# Substitutions in a minibinder against TcmP

The target was the three-Cys-motif partner protein TcmP from Pseudomonadota.

Target sequence: MPPRIENYHGREQSFIKHLFLNKYLESAAYKLFQGRSPVFNFVDAFAGPWRVSDTNRYSDASFSQAIETLETVRRSLLDMGRPGLKVRFRFCERNPVSVAKLREFAVEKPEFDIQVFSGQFEDNLDGIRAACRDGFTFTFIDPTGWNVESAKVFEFLRSLNGEFLFNFMAEEVNRHAGWDGVAASVGRFLADPAWKDAFEAMPEGSNETKILQLLKAKMKEARVATYLTDMAIRKPREDRIKMRLILGTHSGIGVEVFRTVQEKVEKEAVRTRHAIQTEESRQSQLFPEDQIIAFETDRDGVGCSAHVGWATELLLQTVSQRPGIAFGPLASEVMELVPVRTTHLNKIATTNRKAGLLRFDLPNGKRTPSPDTRLWTGTASDK

Starting binder sequence: MKFTEAERRWQRGAVEFFYRKYKDKLGDEFRNNYEALLRLLESKDDEEFRRVNRRFIGLIERYRQ

Computed backbone of the complex, before any changes:
Amino acid sequence: MPPRIENYHGREQSFIKHLFLNKYLESAAYKLFQGRSPVFNFVDAFAGPWRVSDTNRYSDASFSQAIETLETVRRSLLDMGRPGLKVRFRFCERNPVSVAKLREFAVEKPEFDIQVFSGQFEDNLDGIRAACRDGFTFTFIDPTGWNVESAKVFEFLRSLNGEFLFNFMAEEVNRHAGWDGVAASVGRFLADPAWKDAFEAMPEGSNETKILQLLKAKMKEARVATYLTDMAIRKPREDRIKMRLILGTHSGIGVEVFRTVQEKVEKEAVRTRHAIQTEESRQSQLFPEDQIIAFETDRDGVGCSAHVGWATELLLQTVSQRPGIAFGPLASEVMELVPVRTTHLNKIATTNRKAGLLRFDLPNGKRTPSPDTRLWTGTASDK
Amino acid sequence: MKFTEAERRWQRGAVEFFYRKYKDKLGDEFRNNYEALLRLLESKDDEEFRRVNRRFIGLIERYRQ
């Protein structure tokens, strides 16, 4: 059951989060199964259900949507002659009422491989790891607060062949005025009991930016992923960030999929915010929808002028420091940090080749670099 | 119906973005409507803003066809 906005009244940012999750899962599952990995494990670390509109089919719950998405991919590939593909669902929930609902849902769907783990996610890691053996594992981590023991979760993630999507509570982070009452929880969340010293030593920035940077640094240190990339989800009624989705992946393909899905979902987020604002104000739309999307995506969207400028600087600096770097790894490193897609990087590369700032050979008959194309600084560059 | 202050800030940004995008392609009527929209946001004359904005957007849409 794909996410539908009408089920998310008053929680439209959750619609955008679920839309992202399911678009990413669809793309990742197609690529994985075509790449000869026959097993896809989906872990929902904080599965619920809680605060759902559909109490019968749970169509607005992440666990139900992931089943629909991944089983649709598997069936489509079966119909195209790809047998032997498996999807496994591993749901963890601590609330006993929610666990009972999850178990009832699972019993009613014996055609799917669903296992329900009762209790805190951190207390179930060994069982879940065993239940995901011999497959690719995607872990969805959507906590409700600071109550995450990240050191244990990082070890779990490192031990798996897979990826994860982590919901970072940007709004809650930005609201703390002195960290009173939460400092120990933040230490566990960051896997760093001394986090406050590092936080105080950081340059100017919002609480959200600093905590996010610390979290990503700890994730990298723990080697839970090769690439850590993220996007913001804004509040539906204010121009402020509510949450950030962090993807951890070992694959440059995962980073490209993330940025492609981000671009699509950000356009839908703009549509959703403006539909809400129009309905609540009872005012006629002032601008055509495509013009609203153009304005909003030019401000801070994937591939906007500011992001292309940033990507250009980072790309040129990286080539200068690492002459002969292949375009594939280069593109992945830029897209990890900067909201651009490969199509933007292709244009950056060809534009700067024409300007004499980059030098590379084009593959036979191609107008853009391939992943194996090697790059150097050009002769016009003074470095 | 009256716009909120947040709506007026958004509208100013949008009007400025569209003016920058099309100013070199459209003439004095477009510039005059742009300048009027900025004054109307300042004076909070929301009904006149809606009327002038329809003309402003109409000029853009005619050009794009």

All structures and binding outcomes below were predicted computationally, and none was measured in an assay.

## Ala14 to Gln

Ala14, in the binder's first helix, lay against target Phe287 and Phe295. With Gln in its place, predicted engagement was far worse than for the parent sequence, the best design so far. No reliable pose emerged, probably because a long, polar side chain suited this aromatic surface poorly.

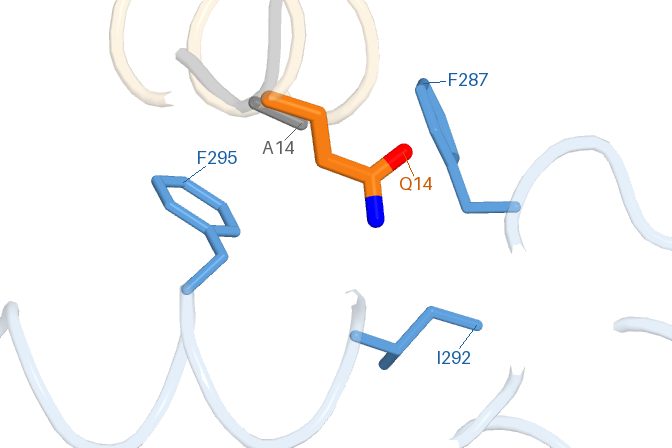
Ala14 to Gln, overlaid on the parent pose near Phe287, Ile292 and Phe295, with the old side chain gray, the new one orange and target residues blue. These views use one predicted model apiece and draw its polar contacts as dashes; the discussion ignores those that don't recur across predictions.

## Trp10 to Gln

Trp10, in the first helix, covered target Phe287, Ile292 and Phe295 and hydrogen-bonded to Glu296. Here Gln sharply lowered predicted binding, and the binder's placement became uncertain. Removing a large hydrophobic ring, with nothing added to compensate, was the likely cause.

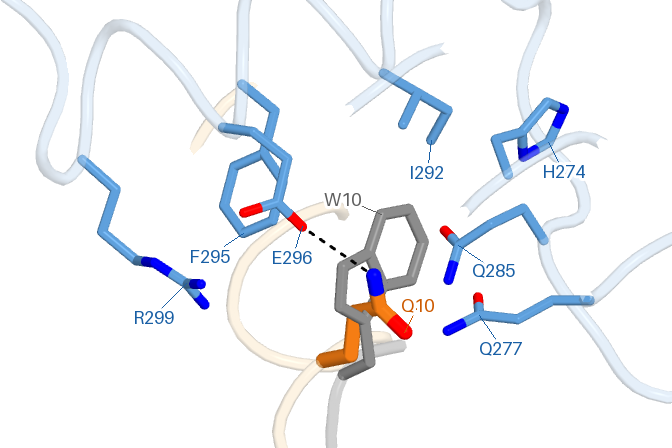
Trp10 to Gln, with target Gln277, Ile292, Phe295 and Glu296.

## Gln11 to Arg, Glu61 to Arg and Arg64 to Tyr

Gln11, in the first helix, touched target Leu286. In the third helix, Glu61 grazed target Pro288 and Gln291, while Arg64 formed a salt bridge with Asp290. These substitutions severely undermined the modelled interaction and left no dependable pose. Losing the salt bridge may have contributed, but the effects could not be separated.

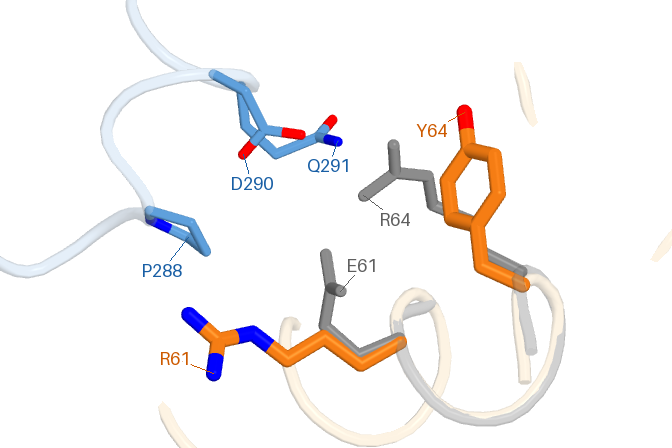
Glu61 to Arg and Arg64 to Tyr, overlaid on the parent pose near target Pro288, Asp290 and Gln291.

## Arg50 to Tyr

Arg50, in the third helix, rested against target Gln283 and hydrogen-bonded to it. For the Tyr variant, predicted affinity stayed about level, and the parent sequence was kept. Tyr50 met target Leu286 instead, and binder Glu7 gained contact with Gln283. These gains apparently offset the lost hydrogen bond.

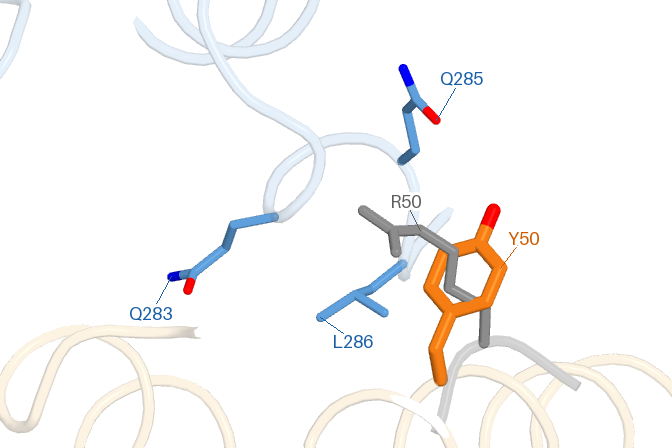
Arg50 to Tyr, with target Gln283, Gln285 and Leu286.

## Phe17 to Leu, Arg50 to Trp and Arg64 to Lys

Phe17, in the first helix, lay across target Ala294, Phe295 and Asp298, while Arg50 and Arg64 held Gln283 and Asp290, respectively. The prediction marked this combination as a heavy loss for binding, with no credible pose. Lys preserved the charge at position 64, so losing the Phe17 ring was a plausible cause, though not an isolated one.

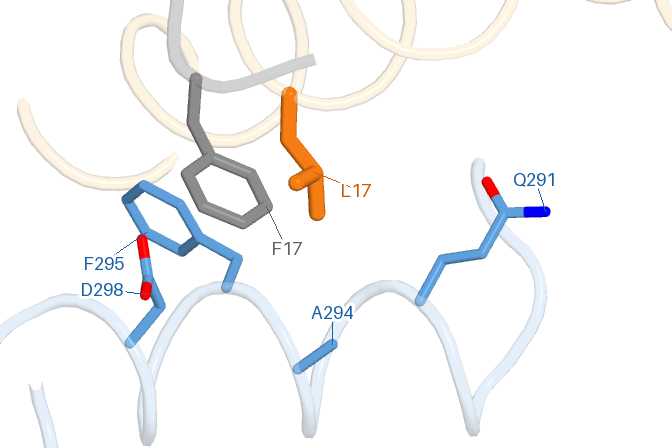
Phe17 to Leu, with target Gln291, Ala294, Phe295 and Asp298.

## Phe17 to Ile

This variant changed only Phe17, which faced the target helix around Phe295. Swapping in Ile left a much weaker predicted binder, with no settled position on the target. Although hydrophobic, the shorter, branched side chain probably could not cover the same surface as a flat ring.

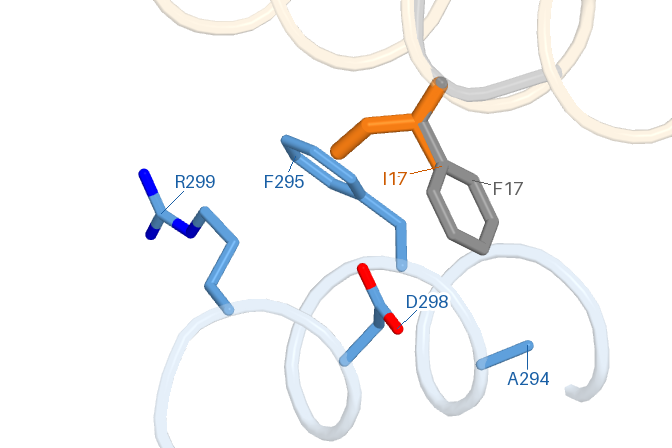
Phe17 to Ile, overlaid on the parent pose near target Ala294, Phe295 and Asp298.

## Ile57 to Leu

Ile57, in the third helix, contacted Phe287 and Pro288 in a target loop. With Leu in place, the target was predicted to be engaged less well than by the parent sequence. Leu57 kept the Phe287 contact but lost Pro288. Since the residues are isomers, the position of the branch appeared to matter.

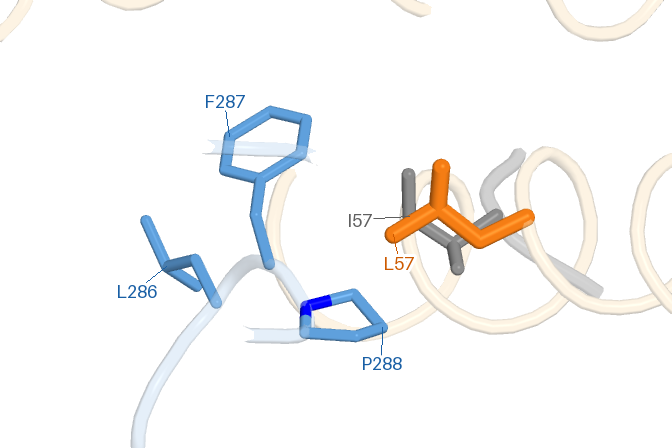
Ile57 to Leu, with target Leu286, Phe287 and Pro288.

## Phe17 to Met

Met replaced the Phe17 ring that met target Ala294, Phe295 and Asp298. Here the substitution greatly reduced predicted binding, and no trustworthy pose was found. A flexible hydrophobic chain thus also fell short, suggesting that the site depended on aromatic shape.

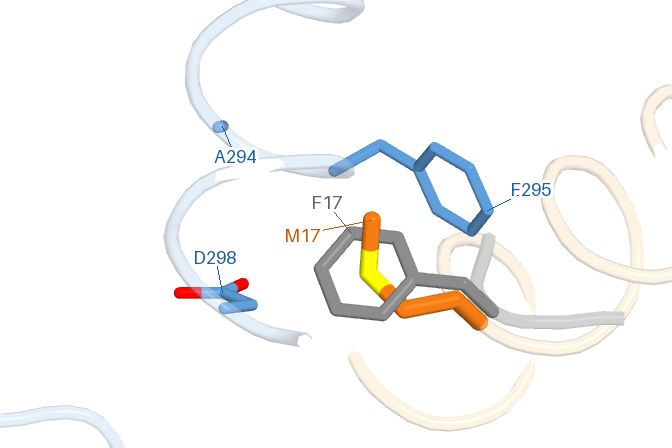
Phe17 to Met, with target Ala294, Phe295 and Asp298.

## Glu7 to Arg

Glu7, early in the first helix, had no consistent contact with the target. With the change to Arg, the modelled interaction was undermined and the pose became uncertain. The contacts did not explain this result, although reversing the charge could have acted indirectly.

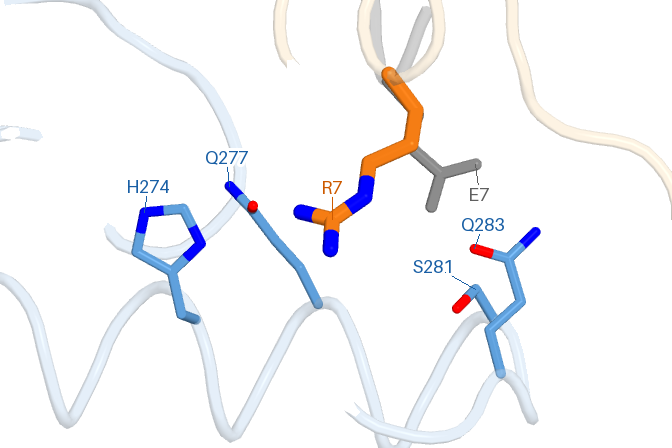
Glu7 to Arg, with target His274, Gln277, Ser281 and Gln283.

## Gly13 to Trp

Gly13, in the first helix, only brushed target Phe295. For the Trp variant, predicted affinity fell relative to the parent sequence, and no reliable pose remained. The bulky ring may have crowded the target helix.

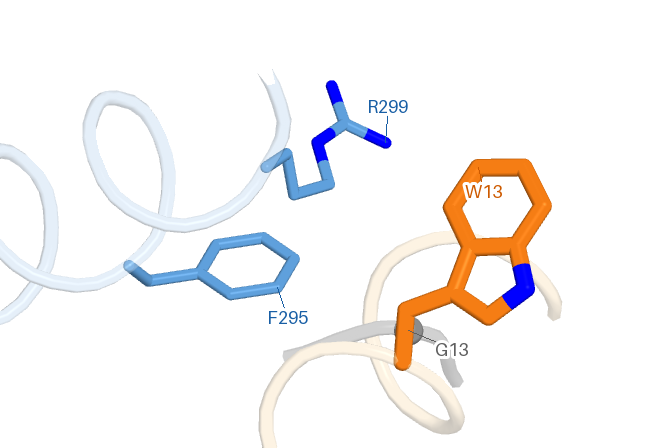
Gly13 to Trp, with target Phe295 and Arg299.

## Ala14 to Gly

This substitution removed the Ala14 methyl group that touched target Phe287 and Phe295. It counted as a major loss for predicted binding, leaving the binder's placement unresolved. Gly probably left a gap against the rings, and its flexibility may have loosened the helix.

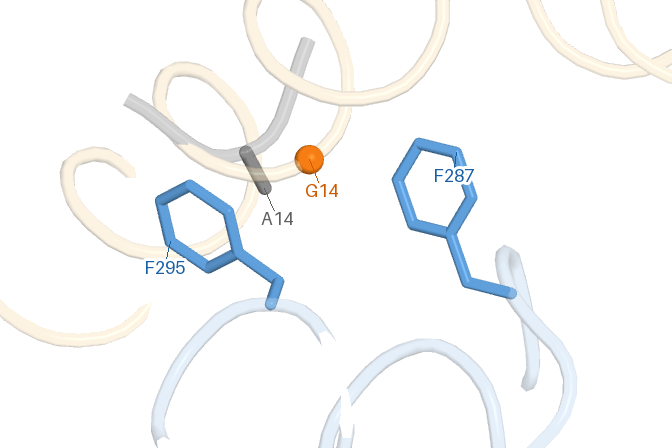
Ala14 to Gly, with target Phe287 and Phe295.

## Gln11 to Asp, Arg50 to Lys and Arg64 to Leu

In the parent sequence, these residues engaged target Leu286, Gln283 and Asp290, respectively. Swapping in Asp, Lys and Leu gave a far weaker predicted binder without a dependable pose. A charge beside Leu286 and the loss of the Asp290 salt bridge were both possible causes, but neither was tested alone.

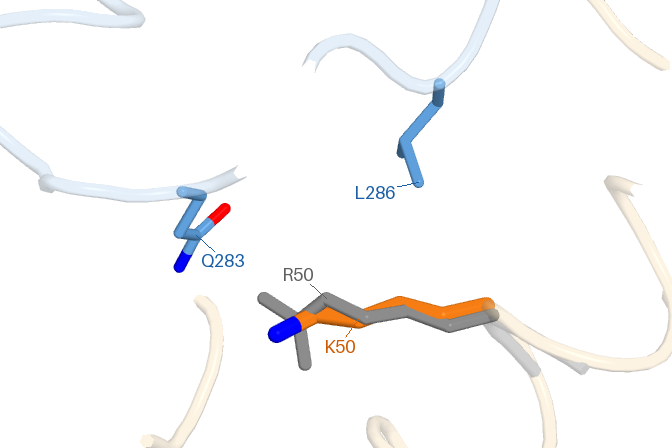
Arg50 to Lys, overlaid on the parent pose near target Gln283 and Leu286.

## Trp10 to Gln, Gln11 to Trp and Phe18 to Leu

All three positions lay in the first helix. Trp10 contacted target Phe287, Ile292, Phe295 and Glu296, Gln11 touched Leu286, and Phe18 met Phe287 and Gln291. With these substitutions in place, predicted engagement was better, and the variant became the parent sequence.

Gln10 hydrogen-bonded to target Gln277 and Glu296, Trp11 spread over Gln277, Leu286 and Phe287, and Leu18 retained the partners of Phe18. Because Trp10 to Gln alone had been strongly unfavorable, its effect evidently depended on context. Trp11 may have restored the missing hydrophobic cover, although its contribution was not separated from that of Leu18.

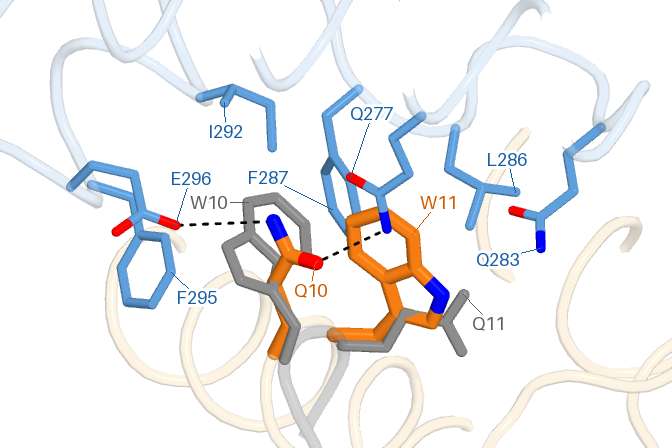
Trp10 to Gln and Gln11 to Trp, with target Gln277, Leu286, Phe287 and Glu296.

## Glu7 to Asn, Ala14 to Tyr and Asn53 to Met

In the new parent sequence, Glu7 grazed target Gln277 and Gln283, and Ala14 still faced Phe287 and Phe295. Asn53, in the third helix, touched target Phe287 and hydrogen-bonded to the Leu286 backbone. Here the substitutions lowered predicted binding steeply, and no credible pose was obtained. Tyr may have been too large for its site, and Met could not reproduce the Asn hydrogen bond, but their individual effects were unknown.

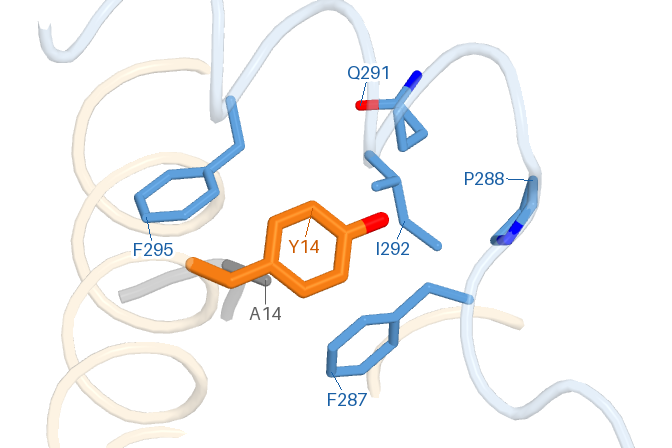
Ala14 to Tyr, with target Phe287, Gln291, Ile292 and Phe295.

## Leu18 to Lys

Leu18 rested on target Phe287 and Gln291. Replacing it with Lys badly undermined the modelled interaction and left the pose in doubt. Phe and Leu had both been accommodated here, so burying a charge at a hydrophobic contact was the likely penalty.

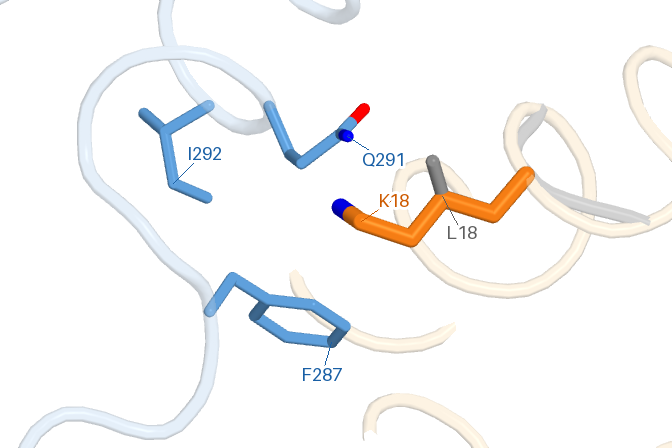
Leu18 to Lys, overlaid on the parent pose near target Phe287, Gln291 and Ile292.

## Ala14 to Val

Ala14 remained against target Phe287 and Phe295. For the Val variant, predicted affinity rose, and the substitution was carried forward. Val14 kept both contacts and also reached target Ile292. Elsewhere, binder Lys21 gained a hydrogen bond to Gln291, while Gln10 lost its bond to Glu296. A modestly larger nonpolar side chain probably filled the site more fully, perhaps using room vacated by Trp10.

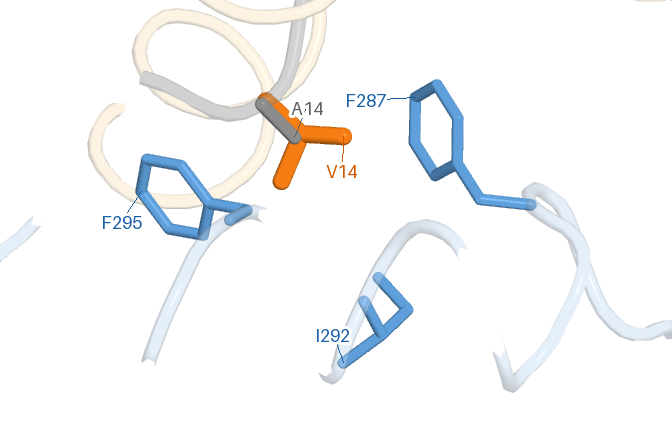
Ala14 to Val, with target Phe287, Ile292 and Phe295.

## Final design

The best design carried Trp10 to Gln, Gln11 to Trp, Ala14 to Val and Phe18 to Leu. It was predicted to bind far better than the starting design, with a confidently modelled interface.

Final binder sequence: MKFTEAERRQWRGVVEFLYRKYKDKLGDEFRNNYEALLRLLESKDDEEFRRVNRRFIGLIERYRQ

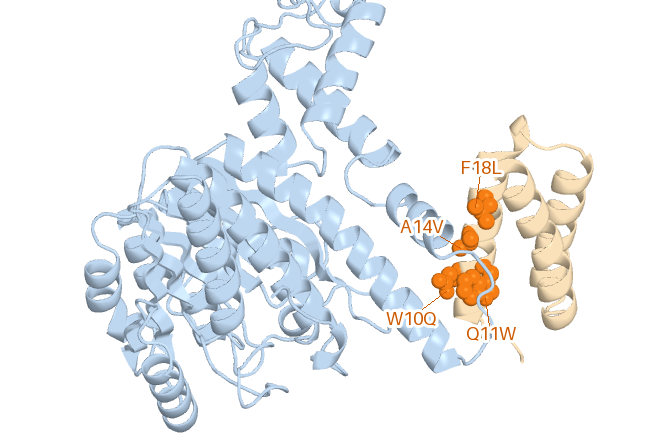
The final complex, with the target pale blue, the binder pale orange and the side chains that differ from the start as orange spheres.

## What the predictions favored

The predictions favored close hydrophobic cover of the target's Leu286 to Pro288 loop and the adjoining helix face at Ile292 and Phe295. Target Phe287 was central, contacted by binder Trp11, Val14, Val15, Leu18, Asn53 and Ile57. The preferred side chains were compact and nonpolar at position 14, aromatic at 17 and hydrophobic at 18, with Ile ahead of Leu at 57. Both the starting and final designs had a Trp at 10 or 11, and Gln10 was favorable only alongside Trp11 and Leu18.

Polar contacts surrounded this core. Binder Gln10 hydrogen-bonded to target Gln277, Lys21 and Tyr22 to Gln291, Arg50 to Gln283 and Asn53 to the Leu286 backbone, while Arg64 paired with Asp290. Position 50 tolerated Tyr, but Asn53 and Arg64 were never changed alone, so their importance remained uncertain.

The predictions argued against Gly or Gln at position 14, aliphatic replacements for Phe17, Lys at 18, Trp at 13, Arg at 7, and removing Trp10 without compensation.